# Reading a Binder for HesB, Substitution by Substitution

Target: Fe-S cluster assembly protein HesB from Streptosporangiaceae, possibly one domain of it: MLTLTDNAVAAIRDLMVGEDVPADAGLRIAPKEDQAGTLEVSLASTPFEGDQVVEKEDVRVFVAQDAVQVLDDKSLDAQPGTPGHPTFRLNRRA

Starting binder, an 86-residue minibinder: MRIREVELESPNVFAFLRAVLIDDDDGIFIFKFLRLARLNDDGTITYRTRRFFYLPLDGSTDLDKLYDELFKEFVEEAKELMKELQ

Every structure and every binding outcome below is a computer prediction; none has been measured in a laboratory.

## Tryptophan in place of Phe29, histidine in place of Leu57

The starting design is the running best. What happens with tryptophan in place of Phe29, on the binder's strand 3, and histidine in place of Leu57, in a loop?

Prediction: affinity falls sharply, so the running best stays. Trp29 still packs against target Thr87, as Phe29 did. His57 keeps the backbone pairing with target Gly37 and the packing on Gly37, Leu39 and Val70, and adds Thr38. The binder's Phe52 loses Ser42. Histidine's polarity may suit Leu39 and Val70 poorly, but the contacts alone don't explain so large a drop.

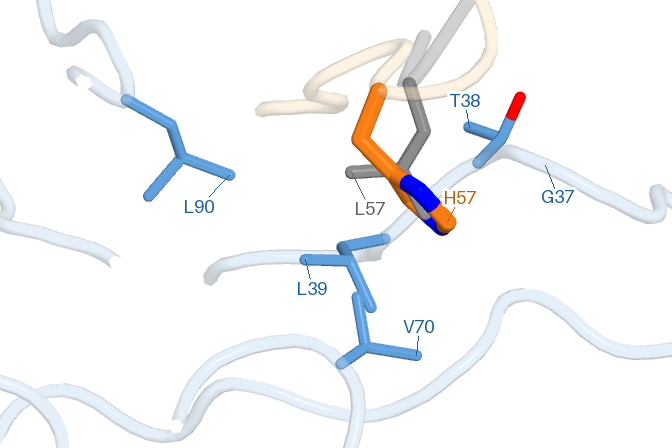
Histidine in place of Leu57 (old side chain gray, new one orange), with target residues Gly37, Thr38, Leu39, Val70 and Leu90 in blue. Only one of the repeated predictions is pictured each time, with dashes for its possible hydrogen bonds; the text counts only contacts that most of the models share.

## Histidine in place of Tyr54, asparagine in place of Leu57

Can strand 4 take histidine in place of Tyr54 while the loop takes asparagine in place of Leu57?

Prediction: this pair is strongly harmful, and the running best is unchanged. Tyr54 had packed on target Lys32, Thr38 and Glu40, with a hydrogen bond to Glu40; Leu57 had covered Gly37, Leu39 and Val70. The model finds no trustworthy placement for the variant, so its new contacts can't be read. One likely factor is asparagine's polar side chain facing the greasy Leu39 and Val70.

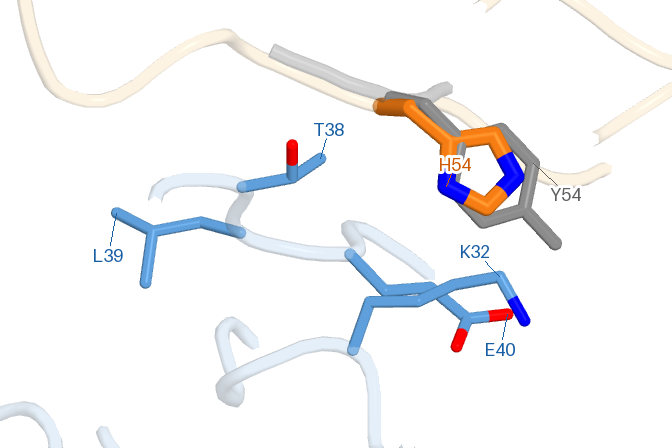
Histidine in place of Tyr54, with target residues Lys32, Thr38, Leu39 and Glu40.

## Isoleucine in place of Leu55 and Asp58, glutamate in place of Leu66, proline in place of Glu69

Four substitutions arrive together: isoleucine in place of Leu55 (strand 4), isoleucine in place of Asp58 (loop), and, on helix 1, glutamate in place of Leu66 and proline in place of Glu69. Does the binder tolerate them?

Prediction: it is far less likely to bind, and the running best remains. Leu55 had paired with target Leu39 through the backbone and packed on Val41 and Leu90. Leu66 had packed on Gln35, Glu69 had hydrogen-bonded to it, and Asp58 had only grazed Gly37. The predicted complex is now too uncertain to show replacements for these. Proline generally disrupts helices, which may contribute, though nothing here separates the four.

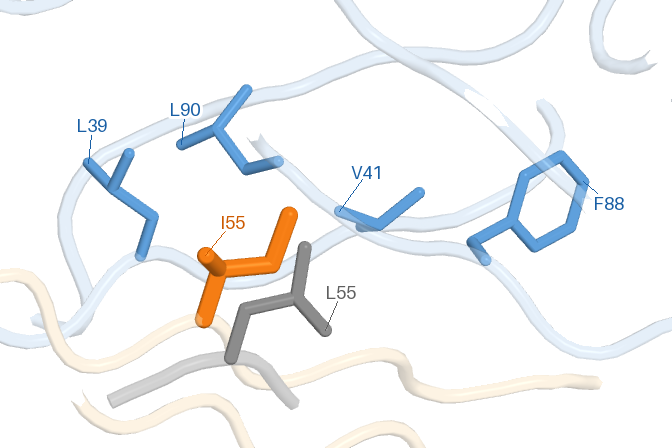
Isoleucine in place of Leu55, with target residues Leu39, Val41, Phe88 and Leu90.

## Tyrosine in place of Phe53, arginine in place of Leu55

Two strand 4 neighbours change: tyrosine in place of Phe53 and arginine in place of Leu55. Would you keep them?

Prediction: binding is much weaker, and neither is kept. Phe53 had packed on target Leu15, Val41, Pro86 and Phe88 and paired with Val41 through the backbone; Leu55 had packed on Val41 and Leu90. No reliable new arrangement emerges. Arginine's charge is probably a poor match for Val41 and Leu90, but the pair was judged as a unit.

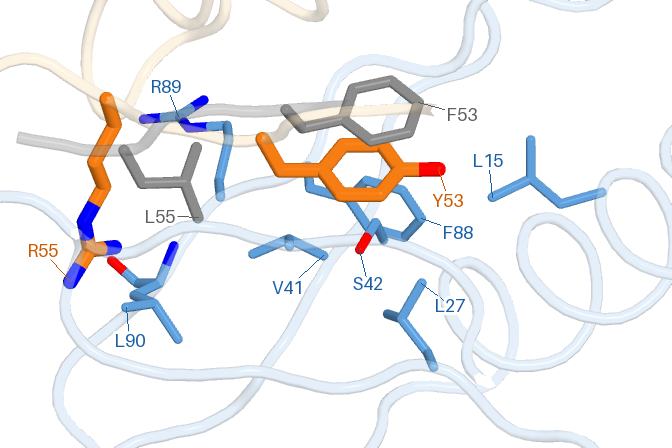
Tyrosine in place of Phe53 and arginine in place of Leu55, laid onto the earlier design's pose, with target residues Leu15, Leu27, Val41, Ser42, Phe88, Arg89 and Leu90.

## Valine in place of Leu55, alanine in place of Pro56, phenylalanine in place of Leu57, arginine in place of Leu70

What if strand 4 carries valine in place of Leu55 and alanine in place of Pro56, the loop phenylalanine in place of Leu57, and helix 1 arginine in place of Leu70?

Prediction: affinity drops heavily, leaving the running best as it was. Leu55 and Leu57 had supplied packing on target Leu39, Val41, Val70 and Leu90, Pro56 had made slight contact with Gly37 and Thr38, and Leu70 had packed on Lys32. The variant's pose is unresolved. Arg70 would bring positive charge towards positive Lys32, a plausible but unisolated cost.

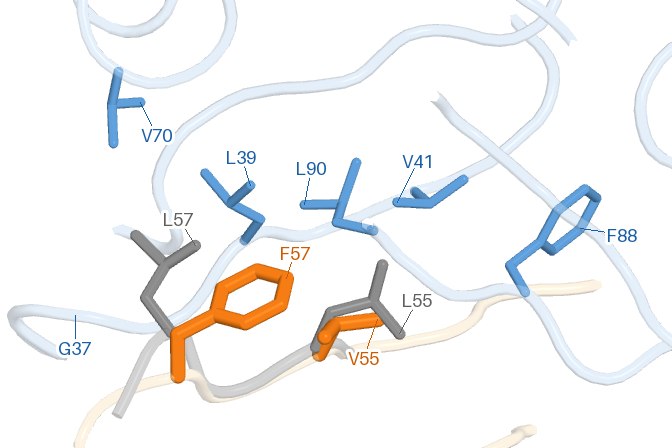
Valine in place of Leu55 and phenylalanine in place of Leu57, laid onto the earlier design's pose, with target residues Gly37, Leu39, Val41, Val70, Phe88 and Leu90.

## Histidine in place of Arg18, threonine in place of Leu66

How does the interface respond to histidine in place of Arg18, on strand 2, and threonine in place of Leu66, on helix 1?

Prediction: the step is severely harmful, and the running best holds. Arg18 had only a light touch on target His85, and His18 has no lasting contact. Leu66 had packed on Gln35; Thr66 merely brushes Gln35 and Thr38, perhaps because it is smaller. Elsewhere the binder's Phe33 gains His85 while Phe52 loses Ser42.

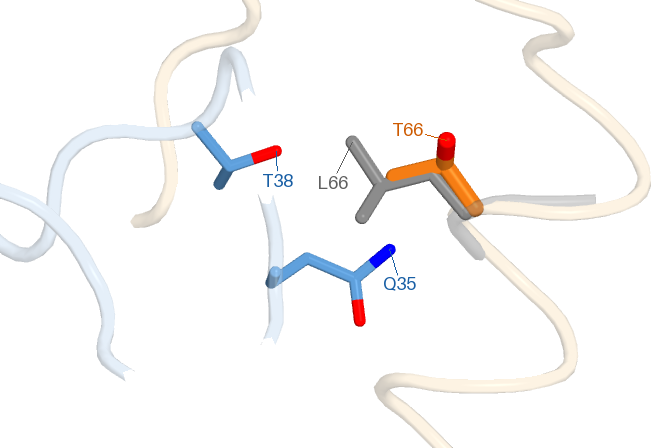
Threonine in place of Leu66, the old binder laid onto the new pose, with target residues Gln35 and Thr38.

## Valine in place of Phe29, tyrosine in place of Phe53

Now valine in place of Phe29, on strand 3, joins tyrosine in place of Phe53, on strand 4. Better or worse?

Prediction: affinity rises clearly, and both substitutions carry forward. Val29 packs on target Arg89 instead of Thr87. Tyr53 keeps its backbone pairing with Val41 and packing on Val41 and Phe88, adds Thr87, and loses Leu15. Its side chain also hydrogen-bonds to the backbone of Pro86, something phenylalanine's cannot do, which may help. Asp24 gains a salt bridge with Arg89 and Phe33 gains His85, while Arg51 loses its bond to Gly84.

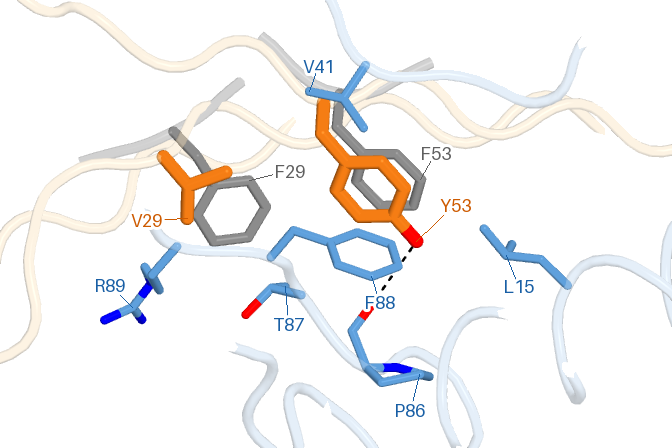
Tyrosine in place of Phe53 and valine in place of Phe29, with target residues Leu15, Val41, Pro86, Thr87, Phe88 and Arg89.

## Methionine in place of Tyr54, lysine in place of Leu55

On the updated running best, does strand 4 accept methionine in place of Tyr54 and lysine in place of Leu55?

Prediction: binding weakens greatly, and the running best stands. Tyr54 had lain against target Lys32, Thr38 and Glu40 and hydrogen-bonded to Glu40; Leu55 had packed on Val41 and Leu90. The variant yields no dependable pose. Lysine's charge beside Val41 and Leu90 is a reasonable suspect, with methionine's share unknown.

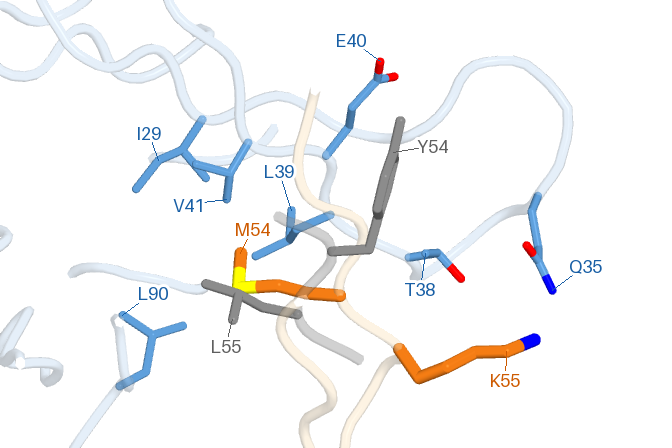
Methionine in place of Tyr54 and lysine in place of Leu55, with target residues Ile29, Gln35, Thr38, Leu39, Glu40, Val41 and Leu90.

## Tyrosine in place of Val20, threonine in place of Phe52

What follows from tyrosine in place of Val20, on strand 2, and threonine in place of Phe52, on strand 4?

Prediction: the pair is plainly helpful and becomes part of the running best. Val20 had no stable target contact, whereas Tyr20 packs on target Thr82, probably through its greater size. Position 52 shifts its packing from Ser42 to Glu40. Gly27 gains a backbone hydrogen bond to Arg89 and Thr49 one to Gly18's backbone; Asp26 loses Gln79, and Tyr54 its hydrogen bond to Glu40.

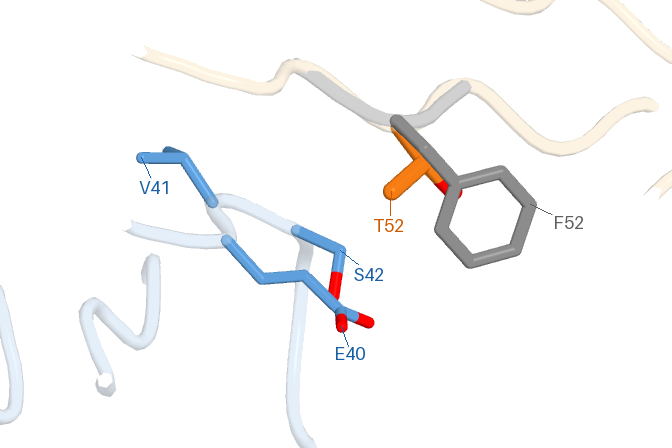
Threonine in place of Phe52, with target residues Glu40, Val41 and Ser42.

## Threonine in place of Arg51, glutamate in place of Gly59

Is anything lost with threonine in place of Arg51, on strand 4, and glutamate in place of Gly59, in a loop?

Prediction: the step is harmless, with affinity essentially level, and the running best is retained. Arg51 had packed on target Leu15 and hydrogen-bonded to His85. Thr51 gives those up but keeps the backbone hydrogen bond to Glu19 and adds a side-chain one, perhaps offsetting the loss. Position 59 touches nothing either way. Leu70 gains packing on Lys32, while Tyr20 loses Thr82.

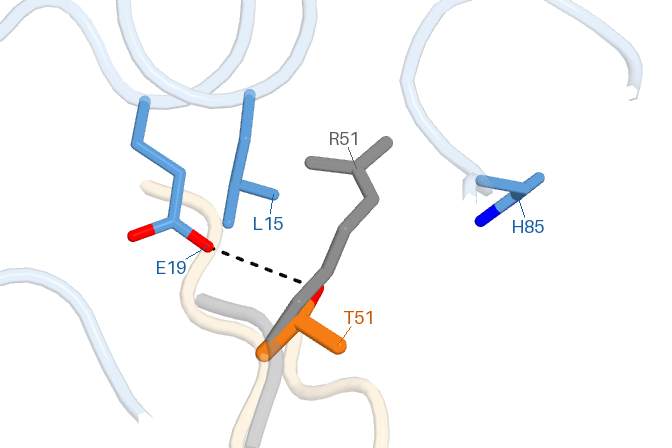
Threonine in place of Arg51, with target residues Leu15, Glu19 and His85.

## Glutamate in place of Arg51, isoleucine in place of Tyr53

Suppose strand 4 instead receives glutamate in place of Arg51 and isoleucine in place of Tyr53. Which way does the prediction go?

Prediction: far down, so the running best survives. Glu51 loses the hydrogen bonds to target Glu19 and His85, barely reaching Leu15, Ser42 and His85. Ile53 keeps Val41 and Phe88 but loses Thr87 and the bond to Pro86's backbone. Negative charge near Glu19 is likely unfavorable. Contacts to Arg89 from Asp26, Gly27 and Val29 also vanish, so the blame is shared.

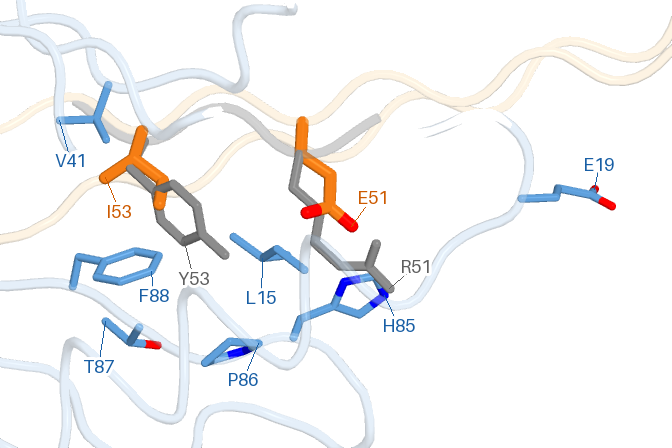
Isoleucine in place of Tyr53 and glutamate in place of Arg51, with target residues Leu15, Glu19, Val41, His85, Pro86, Thr87 and Phe88.

## Asparagine in place of Tyr20, arginine in place of Glu73

What does the model make of asparagine in place of Tyr20, on strand 2, and arginine in place of Glu73, on helix 1?

Prediction: it is less likely to bind, and the running best stays put. Asn20 loses the packing on target Thr82. Glu73 had formed a salt bridge with Lys32; Arg73 puts like charge near it, a probable penalty. The split between the two is unknown.

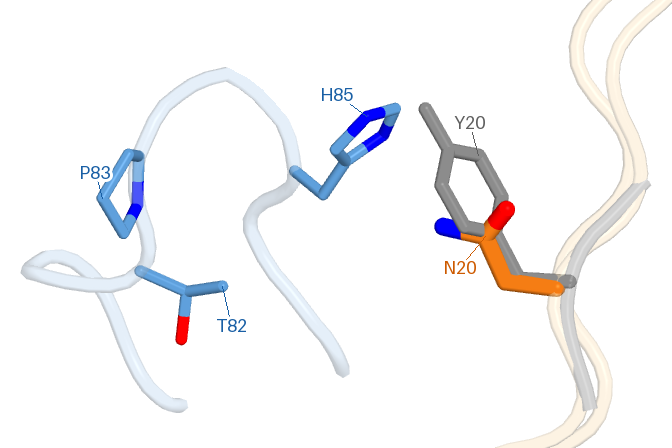
Asparagine in place of Tyr20, with target residues Thr82, Pro83 and His85.

## Glutamate in place of Asp26, glycine in place of Arg51

Could glutamate in place of Asp26, in a loop, and glycine in place of Arg51, on strand 4, do as well?

Prediction: no, affinity falls steeply and the running best is untouched. Glu26 keeps the backbone hydrogen bond to target Arg89 but loses packing on Gln79. Gly51 drops its contacts with Leu15, Glu19 and His85, only skimming Val41 and Ser42. Having no side chain to reach with is a likely part of the problem.

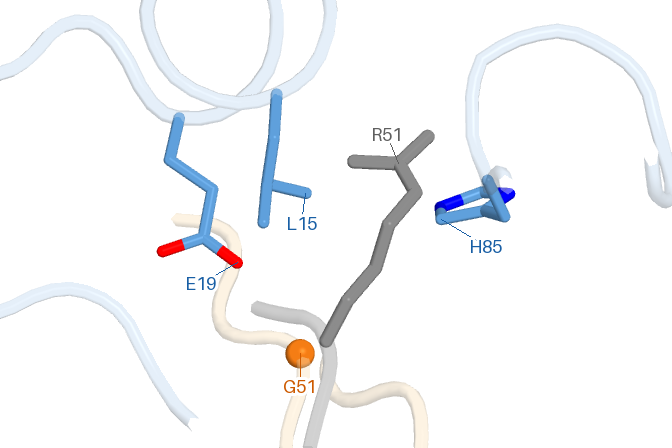
Glycine in place of Arg51, with target residues Leu15, Glu19 and His85.

## Glutamine in place of Gly27, leucine in place of Phe33, lysine in place of Arg50 and Glu69

Four more change at once: glutamine in place of Gly27 and leucine in place of Phe33 on strand 3, lysine in place of Arg50 on strand 4, and lysine in place of Glu69 on helix 1. What is the verdict?

Prediction: binding is clearly stronger, and all four carry forward. Gln27 packs on target Arg89 and its side chain hydrogen-bonds to Leu90's backbone. Leu33 still packs on His85, and Lys50 remains marginal. Lys69 hydrogen-bonds to Gln35 and Asp34's backbone, where Glu69 barely met Gln35. The longer polar side chain at 27 may help, but no single substitution earns the credit.

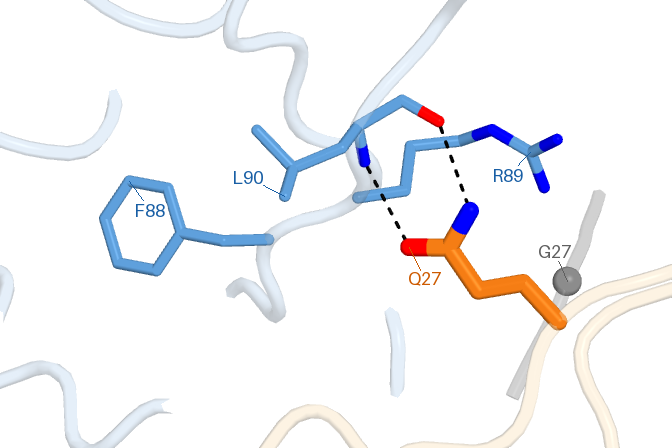
Glutamine in place of Gly27, with target residues Phe88, Arg89 and Leu90.

## Glutamine in place of Asp26, isoleucine in place of Leu70

Does it matter if the loop has glutamine in place of Asp26 and helix 1 has isoleucine in place of Leu70?

Prediction: hardly at all; affinity is about the same, and the running best is kept. Asp26's salt bridge with target Arg89 gives way to a backbone hydrogen bond from Gln26. Ile70 packs on Lys32 just as Leu70 did, consistent with their similar size and greasiness. Gln27 trades Arg89 packing for contacts with Gln79 and Thr87.

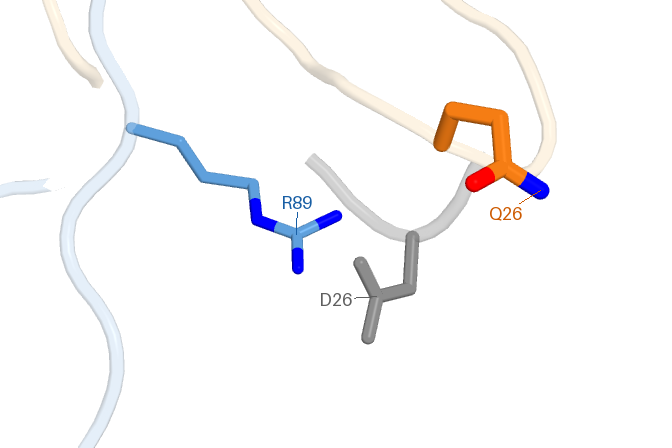
Glutamine in place of Asp26, the old binder laid onto the new pose, with target residue Arg89.

## Leucine in place of Ile22, arginine in place of Thr49, threonine in place of Arg51, isoleucine in place of Leu57

How do leucine in place of Ile22 (strand 2), arginine in place of Thr49 and threonine in place of Arg51 (strand 4), and isoleucine in place of Leu57 (loop) fare together?

Prediction: they are harmful overall, and the running best persists. Thr51 gives up salt bridges with target Asp14 and Glu19 and contacts with Leu15 and His85, though it still hydrogen-bonds to Glu19. Losing arginine's positive charge there may hurt. Ile57 keeps Gly37 and Leu39, while positions 22 and 49 stay peripheral.

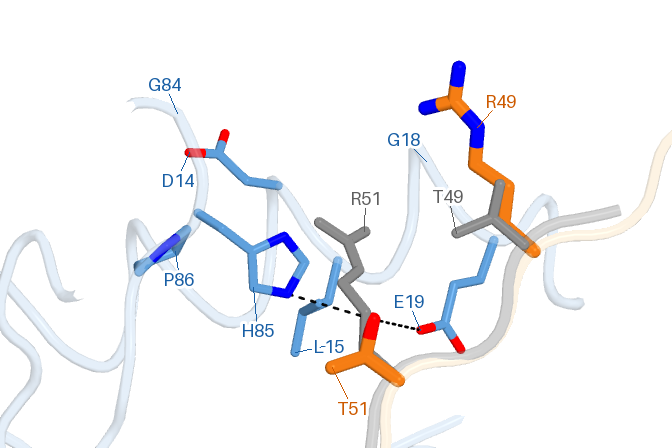
Threonine in place of Arg51 and arginine in place of Thr49, with target residues Asp14, Leu15, Gly18, Glu19, Gly84, His85 and Pro86.

## Glutamate in place of Leu57 and Lys69

What if glutamate stands in place of both Leu57, in the loop, and Lys69, on helix 1?

Prediction: affinity plunges, and the running best remains. Glu57 still pairs with target Gly37 and packs on Gly37, Leu39 and Val70, but a charged side chain probably sits uneasily beside those last two. Glu69 loses the hydrogen bonds to Gln35 and Asp34's backbone. Either could matter.

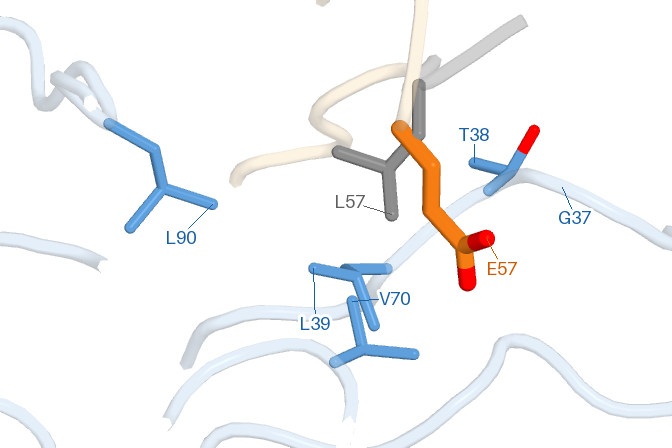
Glutamate in place of Leu57, with target residues Gly37, Thr38, Leu39, Val70 and Leu90.

## Asparagine in place of Asp26, phenylalanine in place of Tyr53

Do asparagine in place of Asp26, in the loop, and phenylalanine in place of Tyr53, on strand 4, shift the balance?

Prediction: no real change, so the running best is not replaced. Asn26 loses the salt bridge with target Arg89. Phe53 loses the hydrogen bond to Pro86's backbone but packs on Leu15 and keeps Val41, Thr87 and Phe88. Its retained aromatic ring may explain the tolerance.

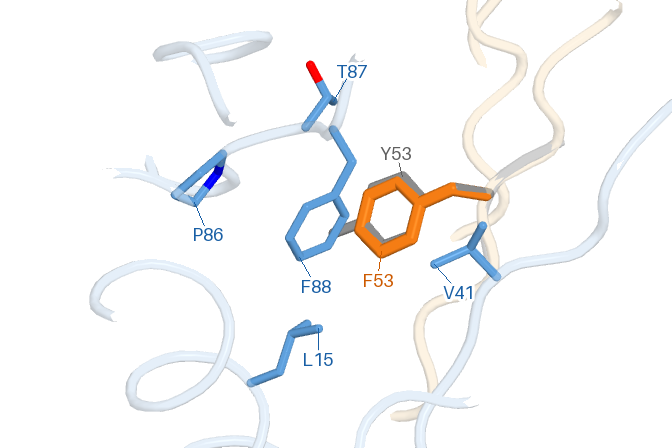
Phenylalanine in place of Tyr53, with target residues Leu15, Val41, Pro86, Thr87 and Phe88.

## The overall best design

The overall best is the design with Tyr20, Gln27, Val29, Leu33, Lys50, Thr52, Tyr53 and Lys69. Its predicted affinity is far above the starting design's.

Final sequence: MRIREVELESPNVFAFLRAYLIDDDDQIVIFKLLRLARLNDDGTITYRTKRTYYLPLDGSTDLDKLYDKLFKEFVEEAKELMKELQ

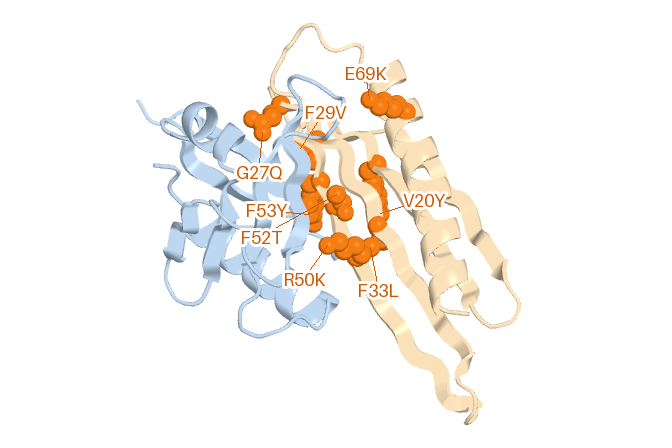
The whole final complex, target pale blue and binder pale orange, with side chains that differ from the start as orange spheres.

## What this target wants from a binder

The predictions favor a strand 4 core that pairs with the target's edge and fills its greasy surface. Leucine is the safest choice at 55, against Val41 and Leu90, and at 57, against Leu39. Every step replacing either one was predicted to be harmful, though always alongside other substitutions. Charge at these positions looks especially risky. Position 53 favors an aromatic ring: tyrosine and phenylalanine both work in the model, while isoleucine appeared only in a failing pair.

Position 51 favors arginine, near Asp14, Glu19 and His85. Threonine was harmless in one combination and part of a harmful one in another; glutamate and glycine came with large predicted losses. Tyrosine at 54 is worth keeping, since both steps that replaced it did badly.

On helix 1, the predictions favor leucine at 66, leucine or isoleucine at 70, and glutamate at 73 to meet Lys32. Lysine at 69 can reach Gln35 and Asp34. Avoid adding positive charge near Lys32. At the edges, tyrosine at 20 and glutamine at 27 add useful contacts, while 26 tolerates glutamine or asparagine. Because most substitutions were tested in groups, these preferences are best treated as starting points for single-change tests.